# Fitting a minibinder to a LysR family transcriptional regulator

The target is a LysR family transcriptional regulator from Burkholderiaceae, possibly a single domain of the full protein, and the binder is a 72-residue minibinder.

Target sequence: MPPIDWSHLRYILAVARGGGYAGAGRRLNVDPTVVRRRIRAIESALCFKLFQRALDGRLHPTKACEEVISRAEIVEAQISCLSATVKGLDAQ

Starting design: SSEEEIERIARRLIRLWRGGDPEEMRRLLREVKSMDPSFREEVIERLARSGAMSPEEFIIAILDMIALAENQ

Predicted complex (target, then binder):
């Protein structure tokens, strides 16, 4: 199996949290066109849309993307908890 | 029915992810790629909501699907 790239999740979460490529770019400190290109590549690889532009001009997650986001946030929280536990062990 | 087909594909993705042949997984992903976009979204939603995968397993499966597609 080829290696997985966890940074894909960072981009997906940033777009969801920033409400679009510009907001994601600010959160990630990268140009919005880089963010858009990364999301389009992920969508091509997965064969489904992650975001759709609503009539208000904002990007909204698709239903499938919502499932990805909710699980990614759980995993993110678990990693943060594990990191805190490891630091606690080191302090002992 | 389309509901039965969605369920069949979701169950097959779970099986292949857990110990199946990577080439069979690539073939299934190509088959999914040929489907209507709404059908593909429903497969992912069913995969997520099946209860068969933990959040960690689901995320690793998504990332594996991206990695497999990127290495074609």
């Amino acid at each position: 199996m080829p290696p997985i790239d966890w940074s894909h999740l960072r981009y997906i979460l940033a777009v969801a949290r920033g409400g679009g490529y510009a907001g994601a770019g600010r959160r990630l400190n990268v140009d919005p066109t880089v963010v858009r290109r990364r999301i389009r590549a992920i969508e091509s690889a997965l064969c489904f849309k992650l975001f759709q532009r609503a009539l208000d001009g904002r990007l909204h997650p698709t239903k499938a993307c919502e499932e990805v986001i909710s699980r990614a946030e759980i995993v993110e929280a678990q990693i943060s908890c594990l990191s805190a536990t490891v630091k606690g062990l080191d302090a002992q | 029915s389309s509901e039965e087909e969605i369920e069949r594909i979701a169950r097959r993705l779970i099986r292949l992810w857990r110990g199946g042949d990577p080439e069979e997984m690539r073939r299934l992903l190509r088959e999914v790629k040929s489907m209507d976009p709404s059908f593909r979204e429903e497969v992912i939603e069913r995969l997520a909501r099946s209860g068969a995968m933990s959040p960690e397993e689901f995320i690793i499966a998504i990332l594996d699907m991206i990695a497999l597609a990127e290495n074609q």

The starting design meets the target mainly through two helices. Binder helix 3 lies against target C47, F48 and the stretch from K63 to R71, and includes a salt bridge from binder R49 to target E67. Binder helix 4 runs from target I74 and Q78, across a largely nonpolar surface formed by W6, L9 and V68, to the target's N-terminus and the patch around H8 and A45.

All structures and effects on binding described here come from computational prediction, not laboratory measurement. Each trial alters the current lead, the best design up to that point, and is judged against it.

## Helix 3 and the middle of helix 4

Trial 1 makes the change I44→V in binder helix 3. With valine installed, the design is predicted to be an equivalent binder. Both side chains rest against target F48 and A64, although binder L68 loses its contact with target P2 elsewhere. Valine keeps isoleucine's branched shape with one carbon fewer, and that carbon appears dispensable here. The starting design remains the current lead.

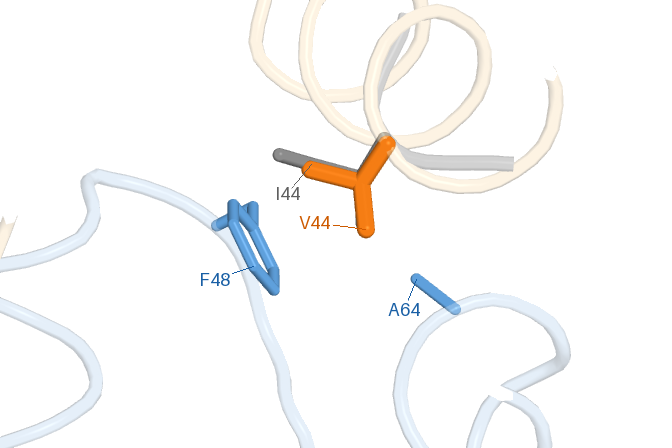
Binder I44→V beside target F48 and A64, with the old side chain gray, the new one orange and target residues blue. These views use one predicted model apiece and draw its polar contacts as dashes; a bond that most other predictions lack is treated as absent in the text.

Trial 2 combines E41→M in helix 3 with I62→L in helix 4. Once these changes are made, the predicted interaction is severely undermined. In the current lead, binder E41 lies against target F48 and A64, and binder I62 against target V68. The variant has no reliable docked arrangement, so its contacts cannot be compared. Removing the carboxylate or moving the branch point of the nonpolar side chain could be responsible. Neither change is kept.

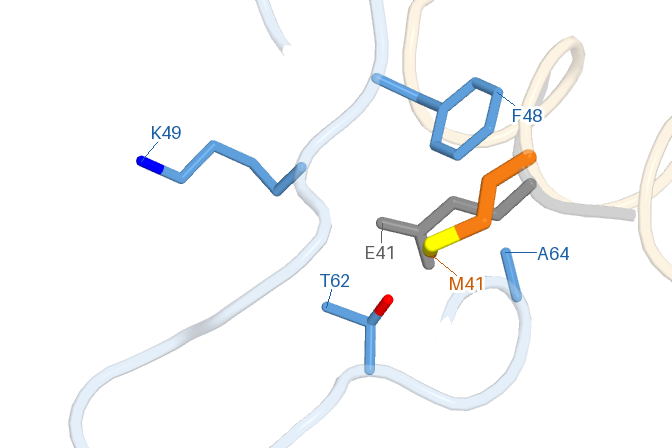
Binder E41→M with target F48, K49, T62 and A64.

## The C-terminal part of helix 4

Trial 3 pairs L68→M with E70→S. Relative to the current lead, this does essentially nothing to predicted binding. Binder L68 touches target M1 and P2, while methionine keeps only M1. At binder position 70, glutamate grazes target H8 and serine grazes target A45, so neither engages that patch firmly. These modest differences fit the unchanged outcome, and the pair is not adopted.

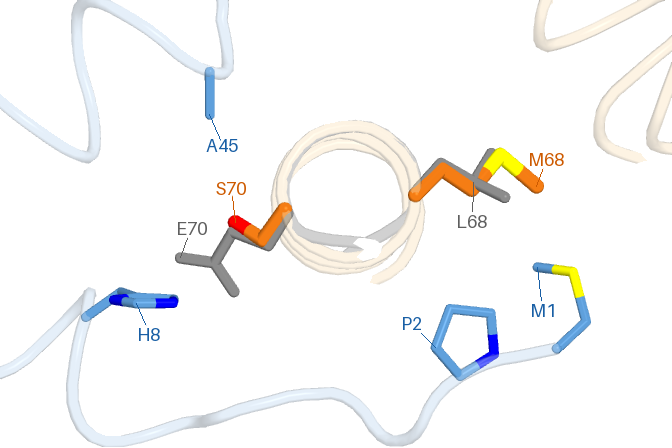
Binder L68→M and E70→S with target M1, P2, H8 and A45.

Trial 4 builds L68→Y from the current lead. Toward the target, the variant is expected to be neither stronger nor weaker. Leucine sits against target M1 and P2, whereas the larger tyrosine only brushes them. Chain ends are often mobile, which may explain why this contact can loosen at no evident cost. Leucine stays.

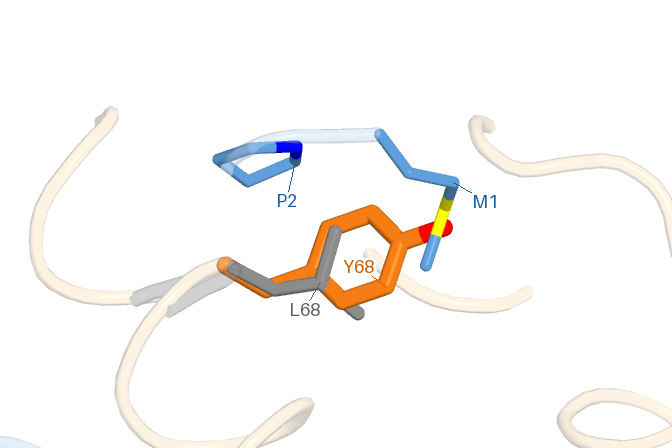
Binder L68→Y next to target M1 and P2.

Trial 5 introduces M65→L and I66→L. The predicted consequence for complex formation is a large loss. In the current lead, binder M65 has only a glancing contact with target L46, but binder I66 nestles among target H8, I42 and L46. The variant cannot be placed on the target with confidence. Leucine branches farther from the backbone than isoleucine and may suit that site poorly, though the change at 65 could also be the cause. Both are discarded.

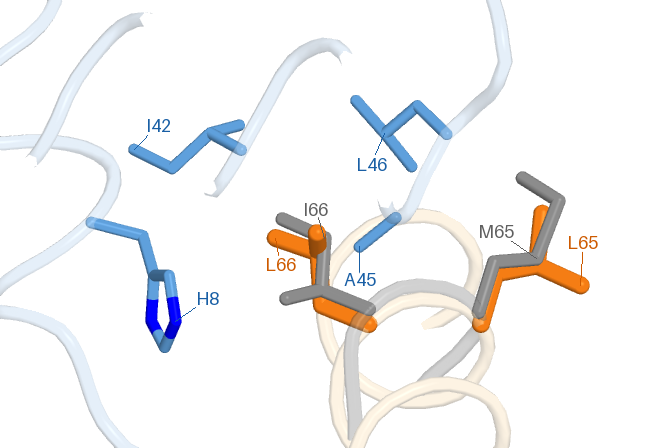
Binder I66→L and M65→L with target H8, I42, A45 and L46.

## Charged positions and the edges of the interface

Trial 6 makes the change R49→M in helix 3. With methionine installed, the design is predicted to be an inferior binder. Binder R49 both lies along target E67 and forms a salt bridge with it. Methionine is long and flexible but uncharged, and it gives up E67 for a faint touch on target R71. The lost charge pairing is the likely explanation, and arginine is retained.

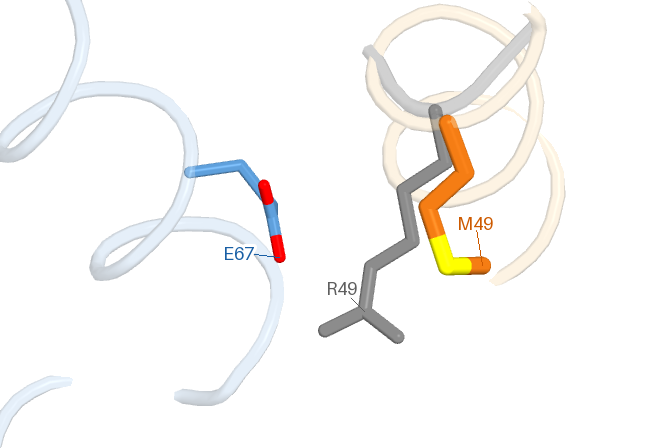
Binder R49→M beside target E67.

Trial 7 combines P22→A in helix 2 with E70→M in helix 4. Once both are made, the predicted interaction is greatly strengthened. Binder P22 has no consistent target contact, and alanine only skims target M1. At binder position 70, glutamate's marginal contact with target H8 gives way to methionine settled against target H8, A41 and A45.

Two alanines offer a small nonpolar surface that plausibly suits methionine better than charged glutamate or the short serine of trial 3. However, replacing proline also frees the backbone to form an additional hydrogen bond, and the two contributions are not separated. The double variant becomes the current lead.

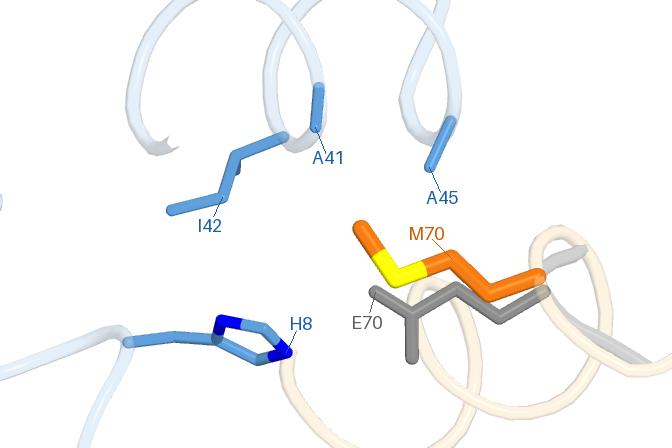
Binder E70→M with target H8, A41, I42 and A45.

Trial 8 pairs E41→A with P55→F. Relative to the current lead, the variant sharply reduces predicted binding. Binder E41 adjoins target F48 and A64, and binder P55 rests against target R71 and I74. No dependable complex emerges after the changes. Alanine removes most of one side chain, while phenylalanine puts a bulky ring in place of a compact proline near the start of helix 4. Either could disturb docking, and neither is carried forward.

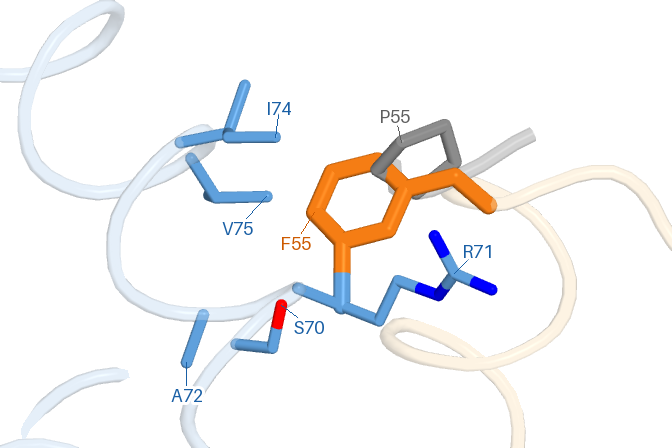
Binder P55→F with target S70, R71, A72, I74 and V75.

## Around target A64

Trial 9 builds E45→I from the current lead. The variant is predicted to be the stronger binder. Binder E45 contacts target K63 and A64 and, in this lead, hydrogen bonds to the backbone of A64. Isoleucine gives up that bond but keeps both neighbors, and binder E41 gains a hydrogen bond to target T62. A nonpolar side chain may better match alanine and the hydrocarbon stem of lysine, while also letting E41 settle. The change joins the current lead.

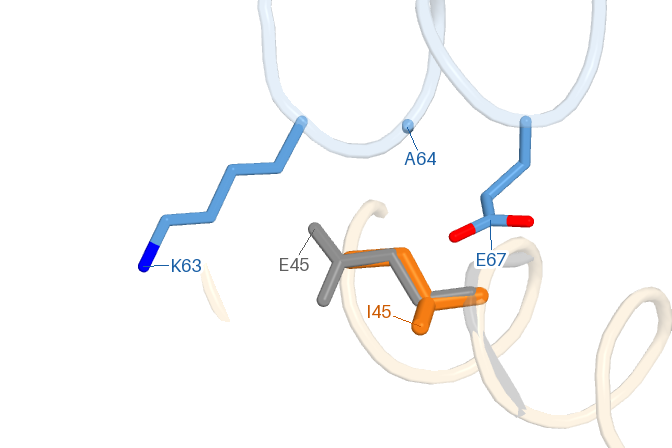
Binder E45→I with target K63, A64 and E67.

Trial 10 introduces E41→W and F58→M. The modelled consequence is a large loss of binding. Binder E41 now hydrogen bonds to target T62 and to the backbone of K63 and A64, a role that bulky tryptophan is unlikely to fill. Binder F58 lies against target V68 and R71, where methionine would lack its broad aromatic face. The variant has no trustworthy binding position and is dropped. Every replacement of E41 has fared badly, but always alongside another change, so its importance remains an inference.

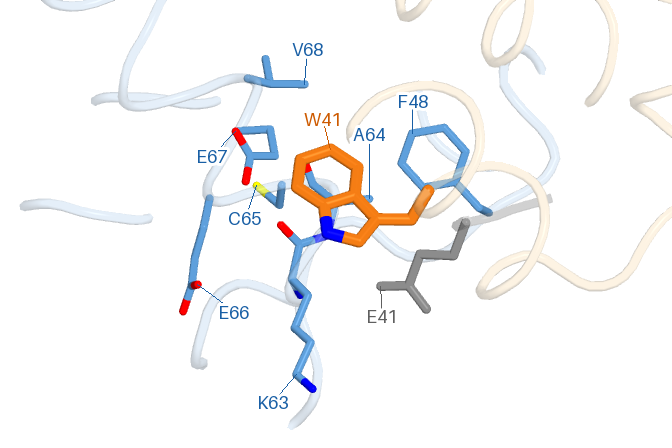
Binder E41→W, with the variant overlaid on the earlier design's pose, near target F48, K63, A64, C65, E66, E67 and V68.

## Along helix 4 and its neighbors

Trial 11 combines W17→F in helix 1 with I59→L in helix 4. With these installed, the design is expected to be an inferior binder. Neither aromatic residue at binder position 17 makes lasting target contact, and leucine at 59 keeps isoleucine's partners, target L9, R71, A72 and V75.

The differences lie elsewhere. Binder E41 and E56 lose their hydrogen bonds to target T62 and Q78, respectively, and binder A48 no longer nestles against target R71, although E56 gains contact with target V75. This suggests a small shift in seating, caused either by leucine's shape or by an effect of position 17 on the binder's fold. The current lead stands.

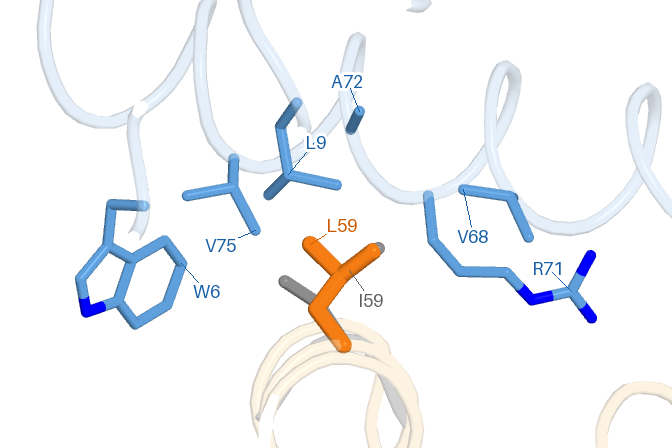
Binder I59→L among target W6, L9, V68, R71, A72 and V75.

Trial 12 makes the change D64→L. Once it is made, the predicted interaction is badly undermined. Binder D64 touches target M1, while leucine reaches both M1 and P2, and binder I59 gains target W6. Meanwhile, binder L68 loses target M1 and binder N71 loses target P2. These exchanges do not explain so large a decline. Aspartate's charge may be useful near the target's N-terminus or on the binder's own surface, and it is retained.

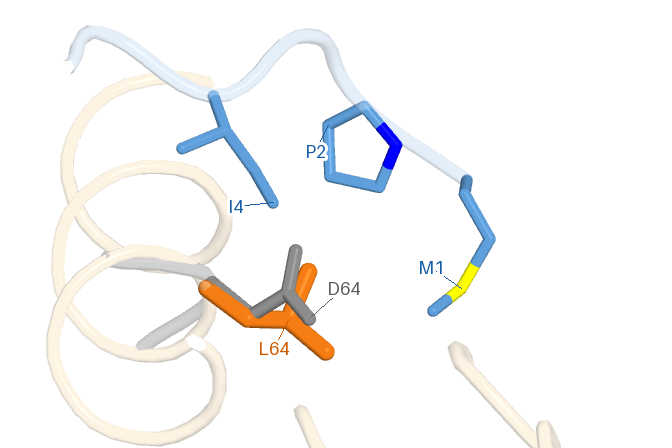
Binder D64→L with target M1, P2 and I4.

Trial 13 pairs E56→R with A67→H. Relative to the current lead, the pair reduces predicted binding. Binder E56 hydrogen bonds to target Q78, but arginine abandons that partner and merely grazes target V75. Histidine at 67 keeps alanine's contact with target P2, yet binder L68 and N71 lose their contacts with the target's N-terminus. Binder M70 does gain target I42. The missing hydrogen bond or crowding by histidine could account for the decline, and both changes are set aside.

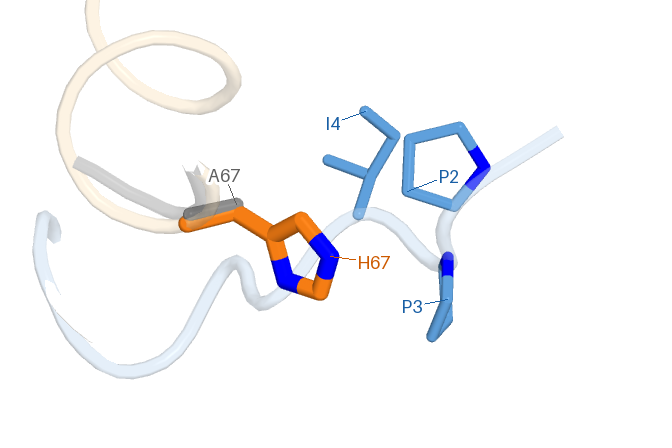
Binder A67→H beside target P2, P3 and I4.

## Side-chain size at the nonpolar contacts

Trial 14 builds I44→V and I59→W into the current lead. The variant is predicted to be much the weaker binder. Valine at binder position 44 keeps target F48 and A64. Tryptophan at 59 keeps target L9, A72 and V75 but trades R71 for V68. A large rigid ring may fit poorly where isoleucine sat, although this trial alone cannot assign the loss. The pair is not kept.

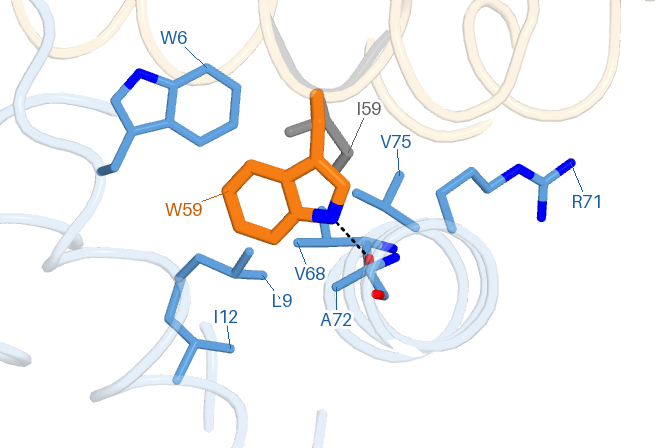
Binder I59→W with target W6, L9, I12, V68, R71, A72 and V75.

Trial 15 introduces I45→V and I66→V. The computed consequence for complex formation is no appreciable difference. Binder V45 keeps target K63 and A64, and binder V66 keeps target H8 and L46 while exchanging I42 for A45. Binder E42 also gains a salt bridge to target K63. Valine, like isoleucine, branches at the beta carbon, which may be why it is tolerated at 66 when the leucine-containing variant of trial 5 is not. The current lead keeps both isoleucines.

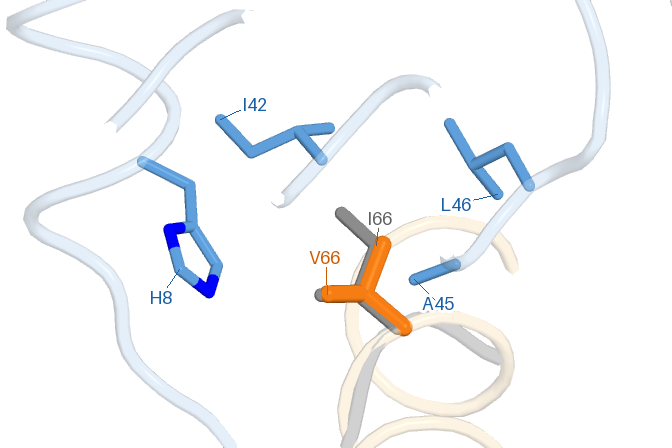
Binder I66→V with target H8, I42, A45 and L46.

Trial 16 makes I59→W alone. With tryptophan installed, the design is predicted to be an inferior binder. The ring keeps target L9, A72 and V75, loses R71, and adds W6, I12 and V68. Despite this wider reach, binder L63 loses target L9 and binder E41 loses its hydrogen bond to target T62, suggesting that the extra bulk displaces other contacts. The decline is milder than in trial 14, so I44→V may carry a cost in that combination despite being neutral in trial 1. Isoleucine stays.

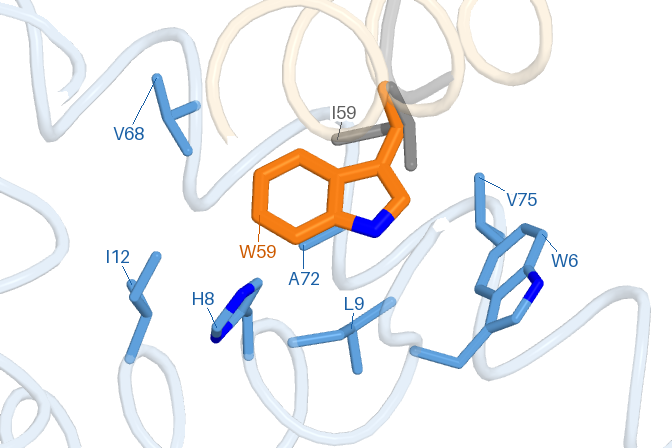
Binder I59→W among target W6, H8, L9, I12, V68, A72 and V75.

## What the target favors

The best design is the one from trial 9, carrying P22→A, E70→M and E45→I. Its interface is modelled with confidence, and its predicted binding is far better than that of the starting design.

Final design: SSEEEIERIARRLIRLWRGGDAEEMRRLLREVKSMDPSFREEVIIRLARSGAMSPEEFIIAILDMIALAMNQ

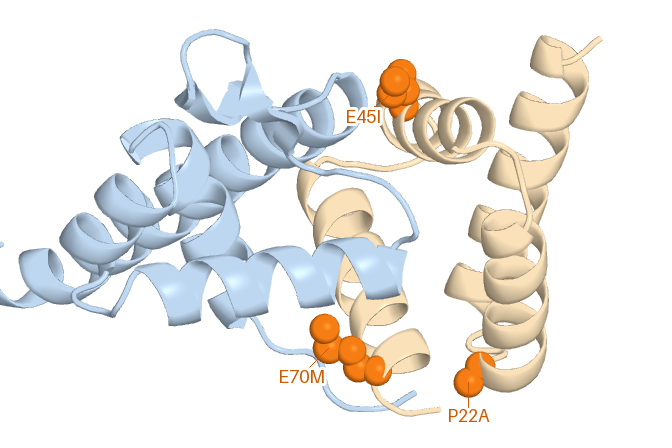
The whole final complex, with the target pale blue, the binder pale orange and side chains that differ from the start as orange spheres.

The predictions favor a nonpolar face on binder helix 4, with F58, I59, I62, L63 and I66 covering the target surface around W6, H8, L9, L46 and V68. Isoleucine is the best residue tried at 59, and isoleucine or valine appears suitable at 66. Methionine at 70, introduced together with alanine at 22, extends this face to target A41 and A45. On helix 3, the predictions favor branched nonpolar side chains at 44 and 45, against target F48, K63 and A64. Binder position 68 appears permissive.

Around this core, they favor keeping binder R49 opposite target E67 and aspartate at binder position 64. With less certainty, they also favor binder E41 against target T62 and the adjoining backbone, and binder E56 against target Q78. The changes to avoid are tryptophan at 59, leucine at 64 and loss of the salt bridge at 49, with caution over larger residues at 55 and 67. Added nonpolar contact appears most useful where it leaves the neighboring contacts in place.